# Mutating a minibinder against a DUF2383 domain-containing protein

The target is a DUF2383 domain-containing protein from Acidobacteriota, possibly a single domain of the full protein.

Target sequence: MDENNVISVVENLIETNRDGQKGYKDAAEHVKRPDLKTYFNEQSMERGRFAMELQAELAKLGKPDKKVSGSAGGAMHRAWIDTKVALGGGDKTILESVEAGEDDAKDTYNKALSGNLPETVKAMVQRQAASVQRAHDKVRDLRDQAKAAA

Starting design, a 92-residue minibinder: SEEEYYKKVAKIMIFLYLKFKEIYKKLLKELIDLIENGDGDEKTKNKIERLKKDLKRVERALKEIKDYMEDNYEELKKYSKEFEIFYKKYLN

Folding the sequences together gives this model.
């Protein structure tokens, strides 16, 4: 895998984590259950840490000043979540929206790992992917519990 | 009041649908330009995939907005002629 391809993969992962960071923070501000608020804030901080780790790798690859923000699609996803909450959506609605975003993040990590990442990057990406997978599964279970309680 | 609520919802739904549709068209144009004019290298392929991911997110949001308008069509139509005209023009 050439250096430009690795840079592009790392940039995509930074974007995904910035979307996740903002998405979890936004969700935490809206949920009413204190346990969900705590969990979502923790996940927001973790995604911020993942983005910083990936930015450090970007610097090693010759891009120390490259800034990667979240995506346009992620911003619209959050705007629609905010609207659904304003229209009366509760914690179930927020969980459904967060799960959809986490499904996207999980797929992005799996795709990154299906390529030939250098060993210097691969271990970090595998660790981050495992954390994203656990968060996805937990959010899915919480969403399903909220559906059953309705 | 129910009238004030649904008039406000109608304005919000129209605004969001049109705004997200505008952004969708811009992203789609960028994707098509890359496919037609790109070098076919791995950097271009990765950018195409990022745009496809973004388009999927916007499509999902547009579908949910459309579903909401369909589910609430009778109430929105009852209190907003603007909504009825919009719906027939863009979604019918």
């Amino acid at each position: 895998m050439d250096e430009n391809n690795v840079i592009s993969v790392v940039e995509n992962l930074i974007e995904t984590n910035r979307d996740g960071q903002k998405g979890y923070k936004d969700a935490a501000e809206h949920v009413k259950r204190p346990d969900l608020k705590t969990y979502f804030n923790e996940q927001s901080m973790e995604r911020g840490r993942f983005a910083m780790e990936l930015q450090a790798e970007l610097a090693k690859l010759g891009k120390p000043d490259k800034k990667v923000s979240g995506s346009a699609g992620g911003a619209m996803h959050r705007a629609w979540i905010d609207t659904k909450v304003a229209l009366g959506g509760g914690d179930k609605t927020i969980l459904e929206s967060v799960e959809a975003g986490e499904d996207d993040a999980k797929d992005t990590y799996n795709k990154a790992l299906s390529g030939n990442l250098p060993e210097t990057v691969k271990a970090m990406v595998q660790r981050q992917a495992a954390s994203v997978q656990r968060a996805h599964d937990k959010v899915r279970d919480l969403r399903d519990q909220a559906k059953a309680a309705a | 009041s129910e009238e004030e609520y649904y008039k406000k919802v109608a304005k919000i739904m129209i605004f969001l649908y049109l705004k997200f549709k505008e952004i969708y068209k811009k992203l789609l144009k960028e994707l098509i330009d890359l496919i037609e004019n790109g070098d076919g290298d791995e950097k271009t392929k990765n950018k195409i995939e990022r745009l496809k991911k973004d388009l999927k997110r916007v499509e999902r949001a547009l579908k949910e907005i459309k579903d909401y308008m369909e589910d609430n069509y009778e109430e929105l139509k009852k209190y907003s002629k603007e909504f009825e005209i919009f719906y027939k023009k863009y979604l019918n």

Every structure and every effect on binding described here is computed, not measured.

The binder meets a largely helical surface with its first two helices. Helix 1 lays V9, M13, L16, F20 and I23 against target M76, W80, T83 and L87. Helix 2 is more polar: its N46, R50 and K53 face target N5, S8, N12, E15 and T16, while its D54 and R57 sit by target S71 and G73. Farther along, binder E64, I65 and Y68 reach target W80, K84 and L87.

Each candidate mutates the working design, meaning the best binder so far, and is compared with it.

## F20→Y, E42→G and V58→I

After these mutations, the binder is predicted to gain affinity over the starting design. Binder Y20 keeps phenylalanine's contact with target M76, and adds hydrogen bonds to the backbone of M76 and W80. The larger I58 still rests on target M76, while G42 all but loses contact with target N5. Binder K56 also gains salt bridges to target D104 and D107.

Tyrosine plausibly helps by adding a polar anchor to an existing hydrophobic contact, though no mutation is isolated here. All three are carried forward.

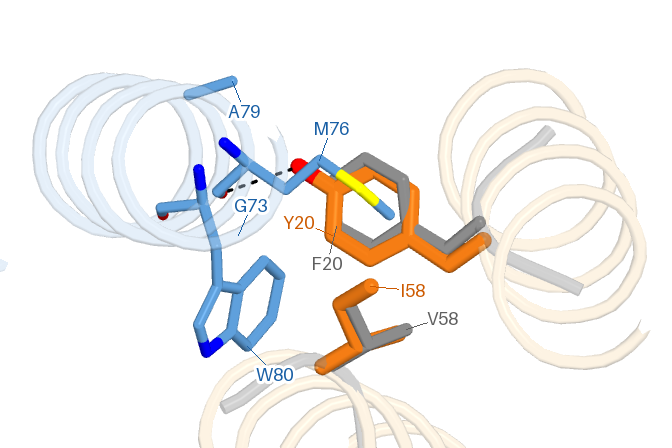
F20→Y and V58→I beside target G73, M76, A79 and W80, with old side chains in gray, new ones in orange and target residues in blue. Throughout, dashed lines are the polar contacts of just the one model drawn; the description keeps to bonds found in a majority of the models.

## N46→K, D54→V and R57→K

Applied to the working design, this set is predicted to disfavor binding strongly. The model cannot place the candidate reliably, so only the old contacts can guide us. Binder N46 lies against target S8, D54 hydrogen-bonds to target S71 and the G73 backbone, and R57 pairs with target D19 and D104. Valine's side chain cannot make aspartate's hydrogen bonds, which is one possible cause. The set is dropped.

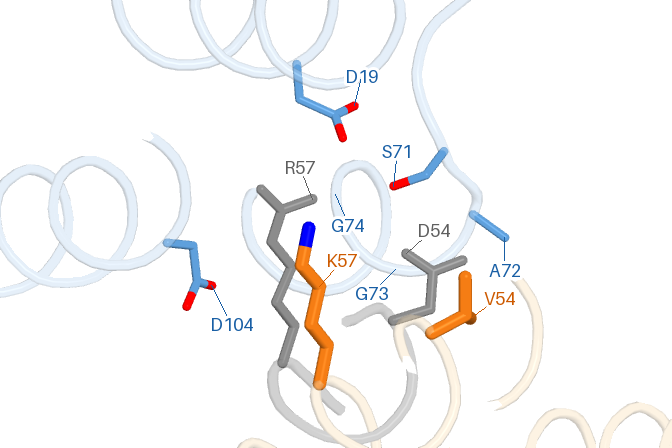
R57→K and D54→V with target D19, S71, G73 and D104.

## N46→R, K53→Q and E64→L

With these mutations, the modelled association deteriorates sharply, and no dependable complex emerges. Arginine is much longer than the binder asparagine beside target S8. Glutamine removes the charge that binder K53 offers target E15, and leucine can reproduce neither binder E64's hydrogen bond to target W80 nor its salt bridge to K84. Any of these could matter, and none is kept.

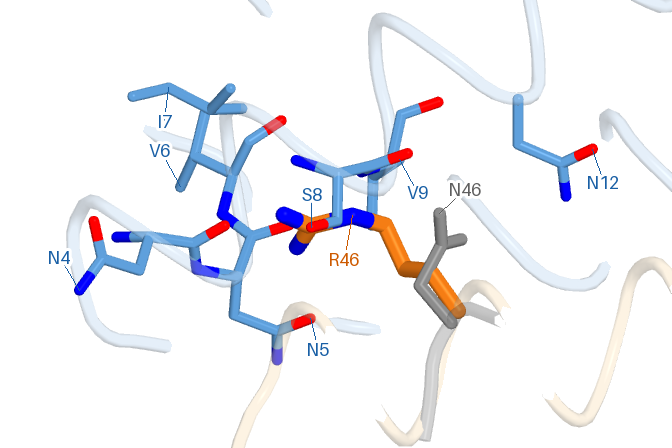
N46→R, laid onto the earlier design's pose, near target N5, S8 and N12.

## I23→T, R50→A and K52→E

This candidate is expected to show higher affinity than the working design. Binder T23 still touches target M76, and position 52 has no lasting target contact as either residue. A50 gives up arginine's salt bridge to target E15 and most of its contact with N12. Binder E49 also loses its salt bridge to target K111, and K53 its hydrogen bond to target N12.

In exchange, binder N46 gains hydrogen bonds to target N5, S8 and N12. Removing the long arginine may let this end of helix 2 settle better, though the three effects cannot be separated. This becomes the working design.

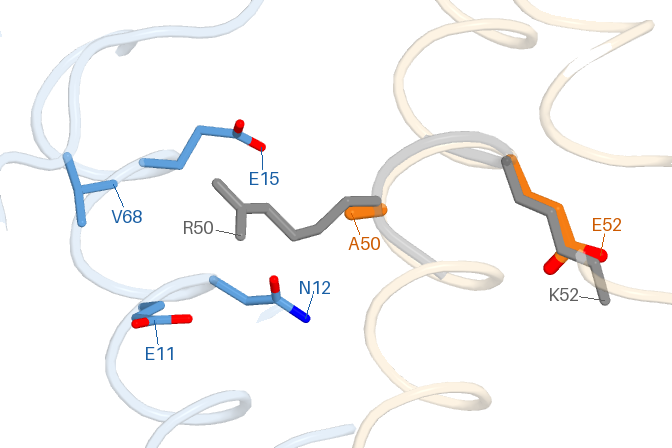
R50→A and K52→E with target E11, N12 and E15.

## K43→H, K53→H and I65→S

Together, these mutations heavily disfavor predicted binding. Binder H43 turns a marginal contact into a hydrogen bond with the backbone of target N4. However, H53 leaves lysine's partners, target E15 and T16, for D104, and binder K56 and R57 both lose their salt bridges to that aspartate. S65 still touches target W80, but offers the ring less nonpolar surface. These losses probably outweigh the new bonds, and the candidate is discarded.

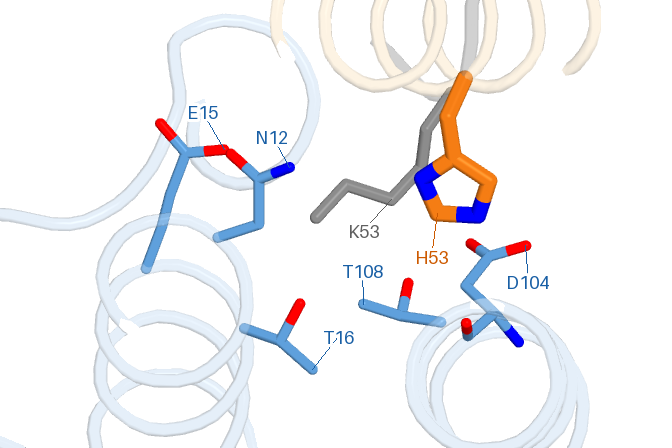
K53→H among target N12, E15, T16 and D104.

## Y5→F, Y20→F and I58→E

Here the computed association weakens. Binder F5 makes fuller contact with target A86 and L87. F20 touches target M76, H77 and W80, but lacks the hydroxyl for tyrosine's backbone hydrogen bonds. E58 hydrogen-bonds to target H77 in place of isoleucine's contacts with G73 and M76, and binder T23 also loses M76.

The result suggests that this patch prefers the tyrosine, a nonpolar residue at 58, or both. The working design stays.

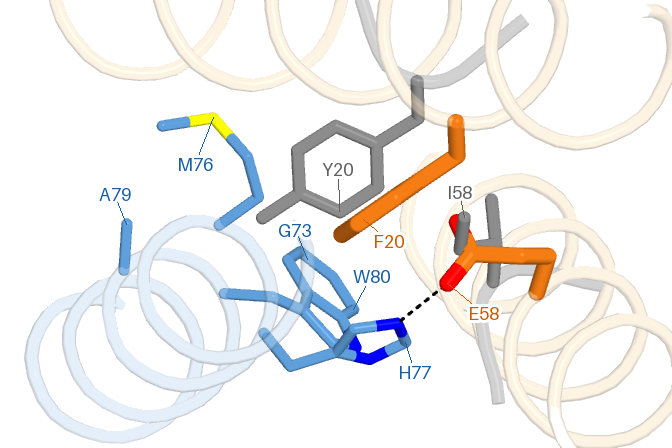
Y20→F and I58→E beside target G73, M76, H77 and W80.

## E49→I

After E49→I, predicted affinity is on par with the working design. The binder's glutamate only grazes target K111, and isoleucine only grazes target N12 and K111. With so little contact, there seems little to gain or lose, and E49 remains.

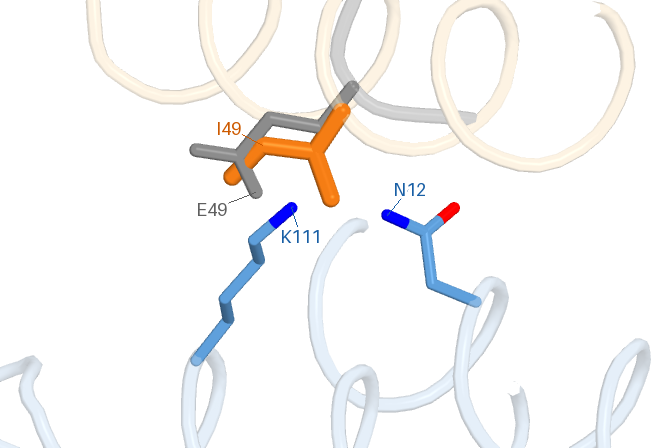
E49→I near target N12 and K111.

## K43→L, D54→T and A61→Y

These mutations are computed to disfavor binding severely, leaving the docking uncertain. Binder K43 has little contact to lose, but D54 hydrogen-bonds to target S71 and the backbone of A72 and G73. Threonine is shorter and uncharged, and may not serve those partners. Binder A61 sits directly against target W80, where tyrosine may simply not fit. The set is rejected.

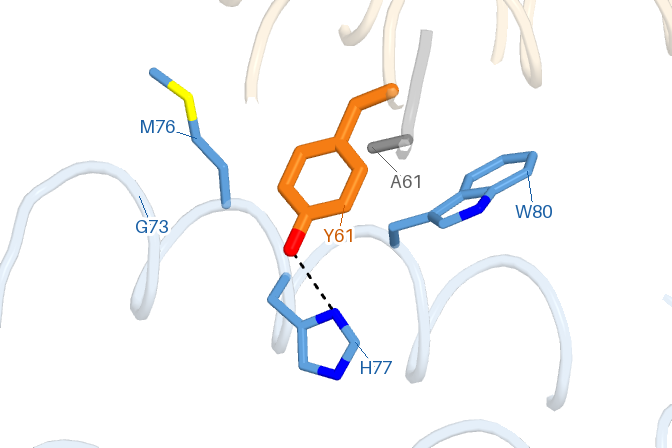
A61→Y beside target G73, M76, H77 and W80.

## R57→F

With R57→F, the modelled association worsens. Phenylalanine spreads across target G73, G74, H77, G101 and D104, but forfeits arginine's salt bridges to D19 and D104. Elsewhere, binder Y20 loses its hydrogen bond to the target W80 backbone, and binder N46 loses its bond to target S8. The rigid ring may be shifting the binder enough to disturb distant contacts. Arginine stays for now.

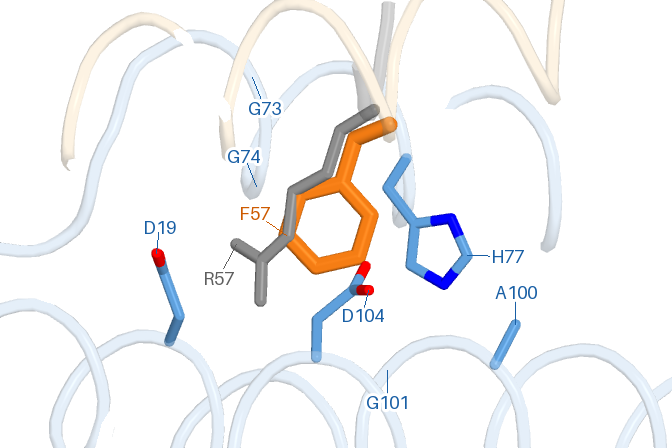
R57→F among target D19, G73, G74, H77, G101 and D104.

## M13→I, Y20→A and D54→A

The prediction for this trio is a large loss of affinity, with no trustworthy bound structure. Isoleucine replaces the flexible binder methionine against target W80. The alanines remove binder Y20's ring and hydroxyl from beside target M76, and binder D54's carboxylate from beside target S71. Stripping two hydrogen-bonding anchors at once is a likely explanation, and the mutations are set aside.

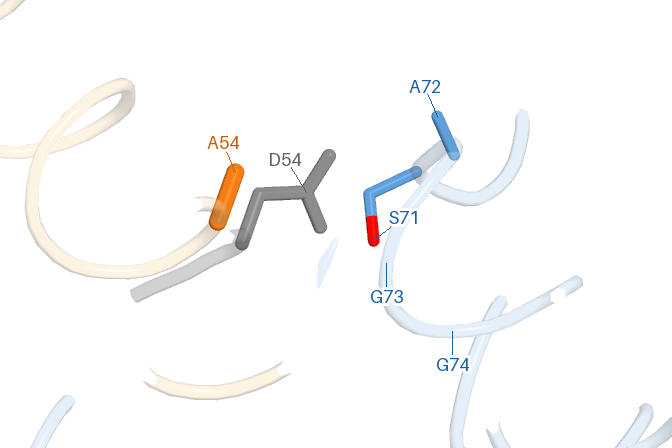
D54→A beside target S71, A72, G73 and G74.

## L16→V, Y20→W and E64→I

This combination strongly disfavors binding in the model, which finds no convincing placement. All three original binder residues contact target W80. Valine shortens L16's reach toward W80 and T83, tryptophan replaces Y20's hydroxyl with a larger ring system, and isoleucine removes E64's polar bonds to W80 and K84. Greater hydrophobicity alone does not appear to satisfy this patch. The working design is unchanged.

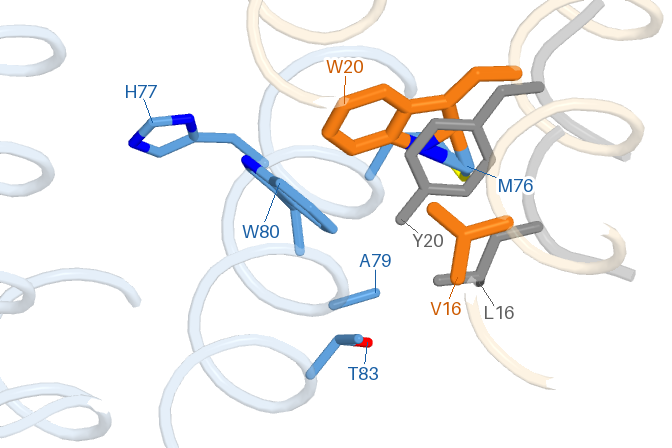
Y20→W and L16→V with target M76, A79, W80 and T83.

## R57→I

With R57→I, the predicted association improves. Binder I57 nestles against target G73, H77 and D104, giving up arginine's salt bridges to D19 and D104.

Phenylalanine loses those same bridges and fares worse, so shape probably makes the difference. Glycine leaves the target surface open to close approach, and a compact aliphatic side chain may fit there without disturbing other anchors. I57 joins the working design.

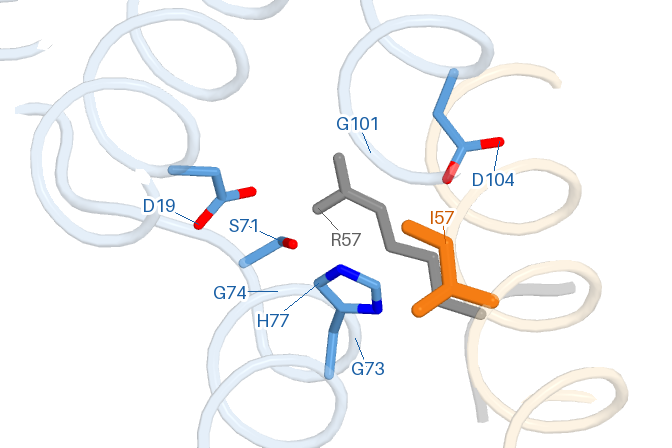
R57→I among target D19, G73, H77 and D104.

## E49→I alongside I57

On the updated working design, E49→I is expected to leave affinity about level. As before, the binder's glutamate merely brushes target K111, and isoleucine brushes target N12 and K111. The position still looks peripheral, and the mutation is not adopted.

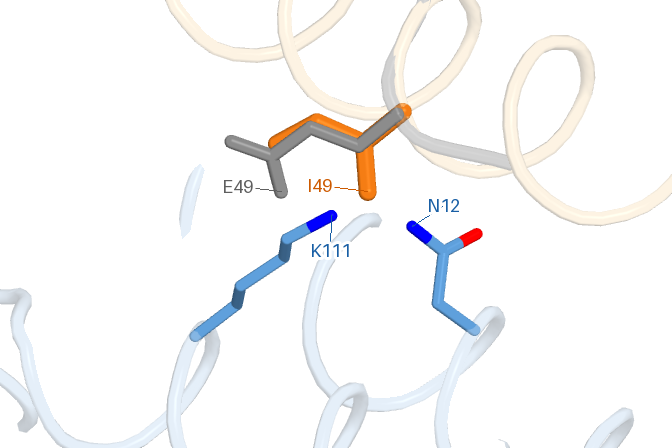
E49→I with target N12 and K111.

## V9→A

Applied to the working design, V9→A is roughly neutral for predicted binding. Binder A9 still touches target L87, and binder Y5 gains contact with that leucine, including a hydrogen bond to its backbone. The tyrosine may make up for the smaller side chain. Valine is retained.

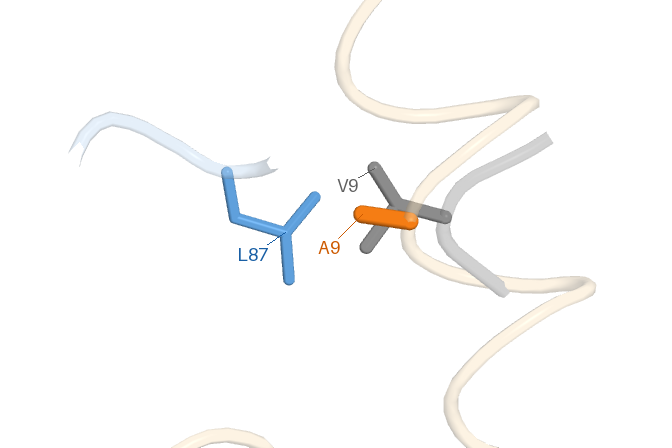
V9→A next to target L87.

## K43→H, K56→N and I65→W

With these mutations, the computed association falls off steeply. Binder H43 again bonds to the target N4 backbone, but N56 loses lysine's salt bridge to target D104 and finds no stable partner. Binder W65 still meets target W80, yet binder Y20 loses its bond to that residue's backbone. Binder I57 and R60 also lose contact with target H77 and A100, respectively. Crowding at W80 and the missing charge are both plausible causes. The candidate is dropped.

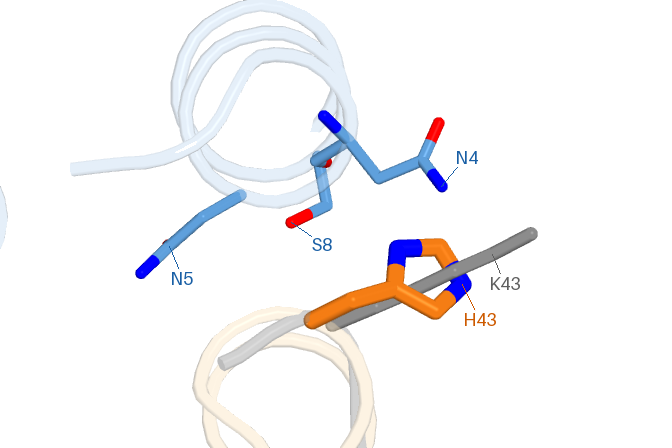
K43→H near target N4, N5 and S8.

## The final design

The best design carries F20→Y, I23→T, E42→G, R50→A, K52→E, R57→I and V58→I. It is predicted to bind far better than the start, with a confidently modelled interface.

Final sequence: SEEEYYKKVAKIMIFLYLKYKETYKKLLKELIDLIENGDGDGKTKNKIEALEKDLKIIERALKEIKDYMEDNYEELKKYSKEFEIFYKKYLN

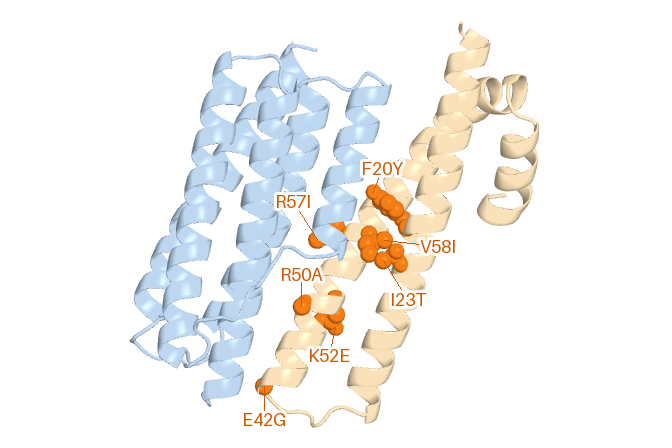
The final complex, with the target in pale blue, the binder in pale orange and side chains that differ from the start as orange spheres.

## What this target wants from a binder

The predictions favor close-fitting nonpolar cover over target M76, W80, T83 and L87, supplied by binder M13, L16, I58, A61, I65 and Y68. At binder position 20 they favor tyrosine, which combines packing with hydrogen bonds to the target backbone. At 57, beside target G73, isoleucine is preferred to arginine, and phenylalanine to neither.

Around that core, the favored design keeps specific polar partners: binder N46 for target N5, S8 and N12; K53 for target T16 and D19; D54 for target S71 and G73; K56 and R60 for target D104; and E64 for target W80 and K84. Binder positions 9 and 49 tolerate the substitutions tried.

The predictions argue against replacing those polar anchors, adding aromatic bulk at binder 61 or 65, shrinking 65 to serine, or placing a charge at 58. These cautions come from mutations made in groups, so they are less certain than the lesson at position 57.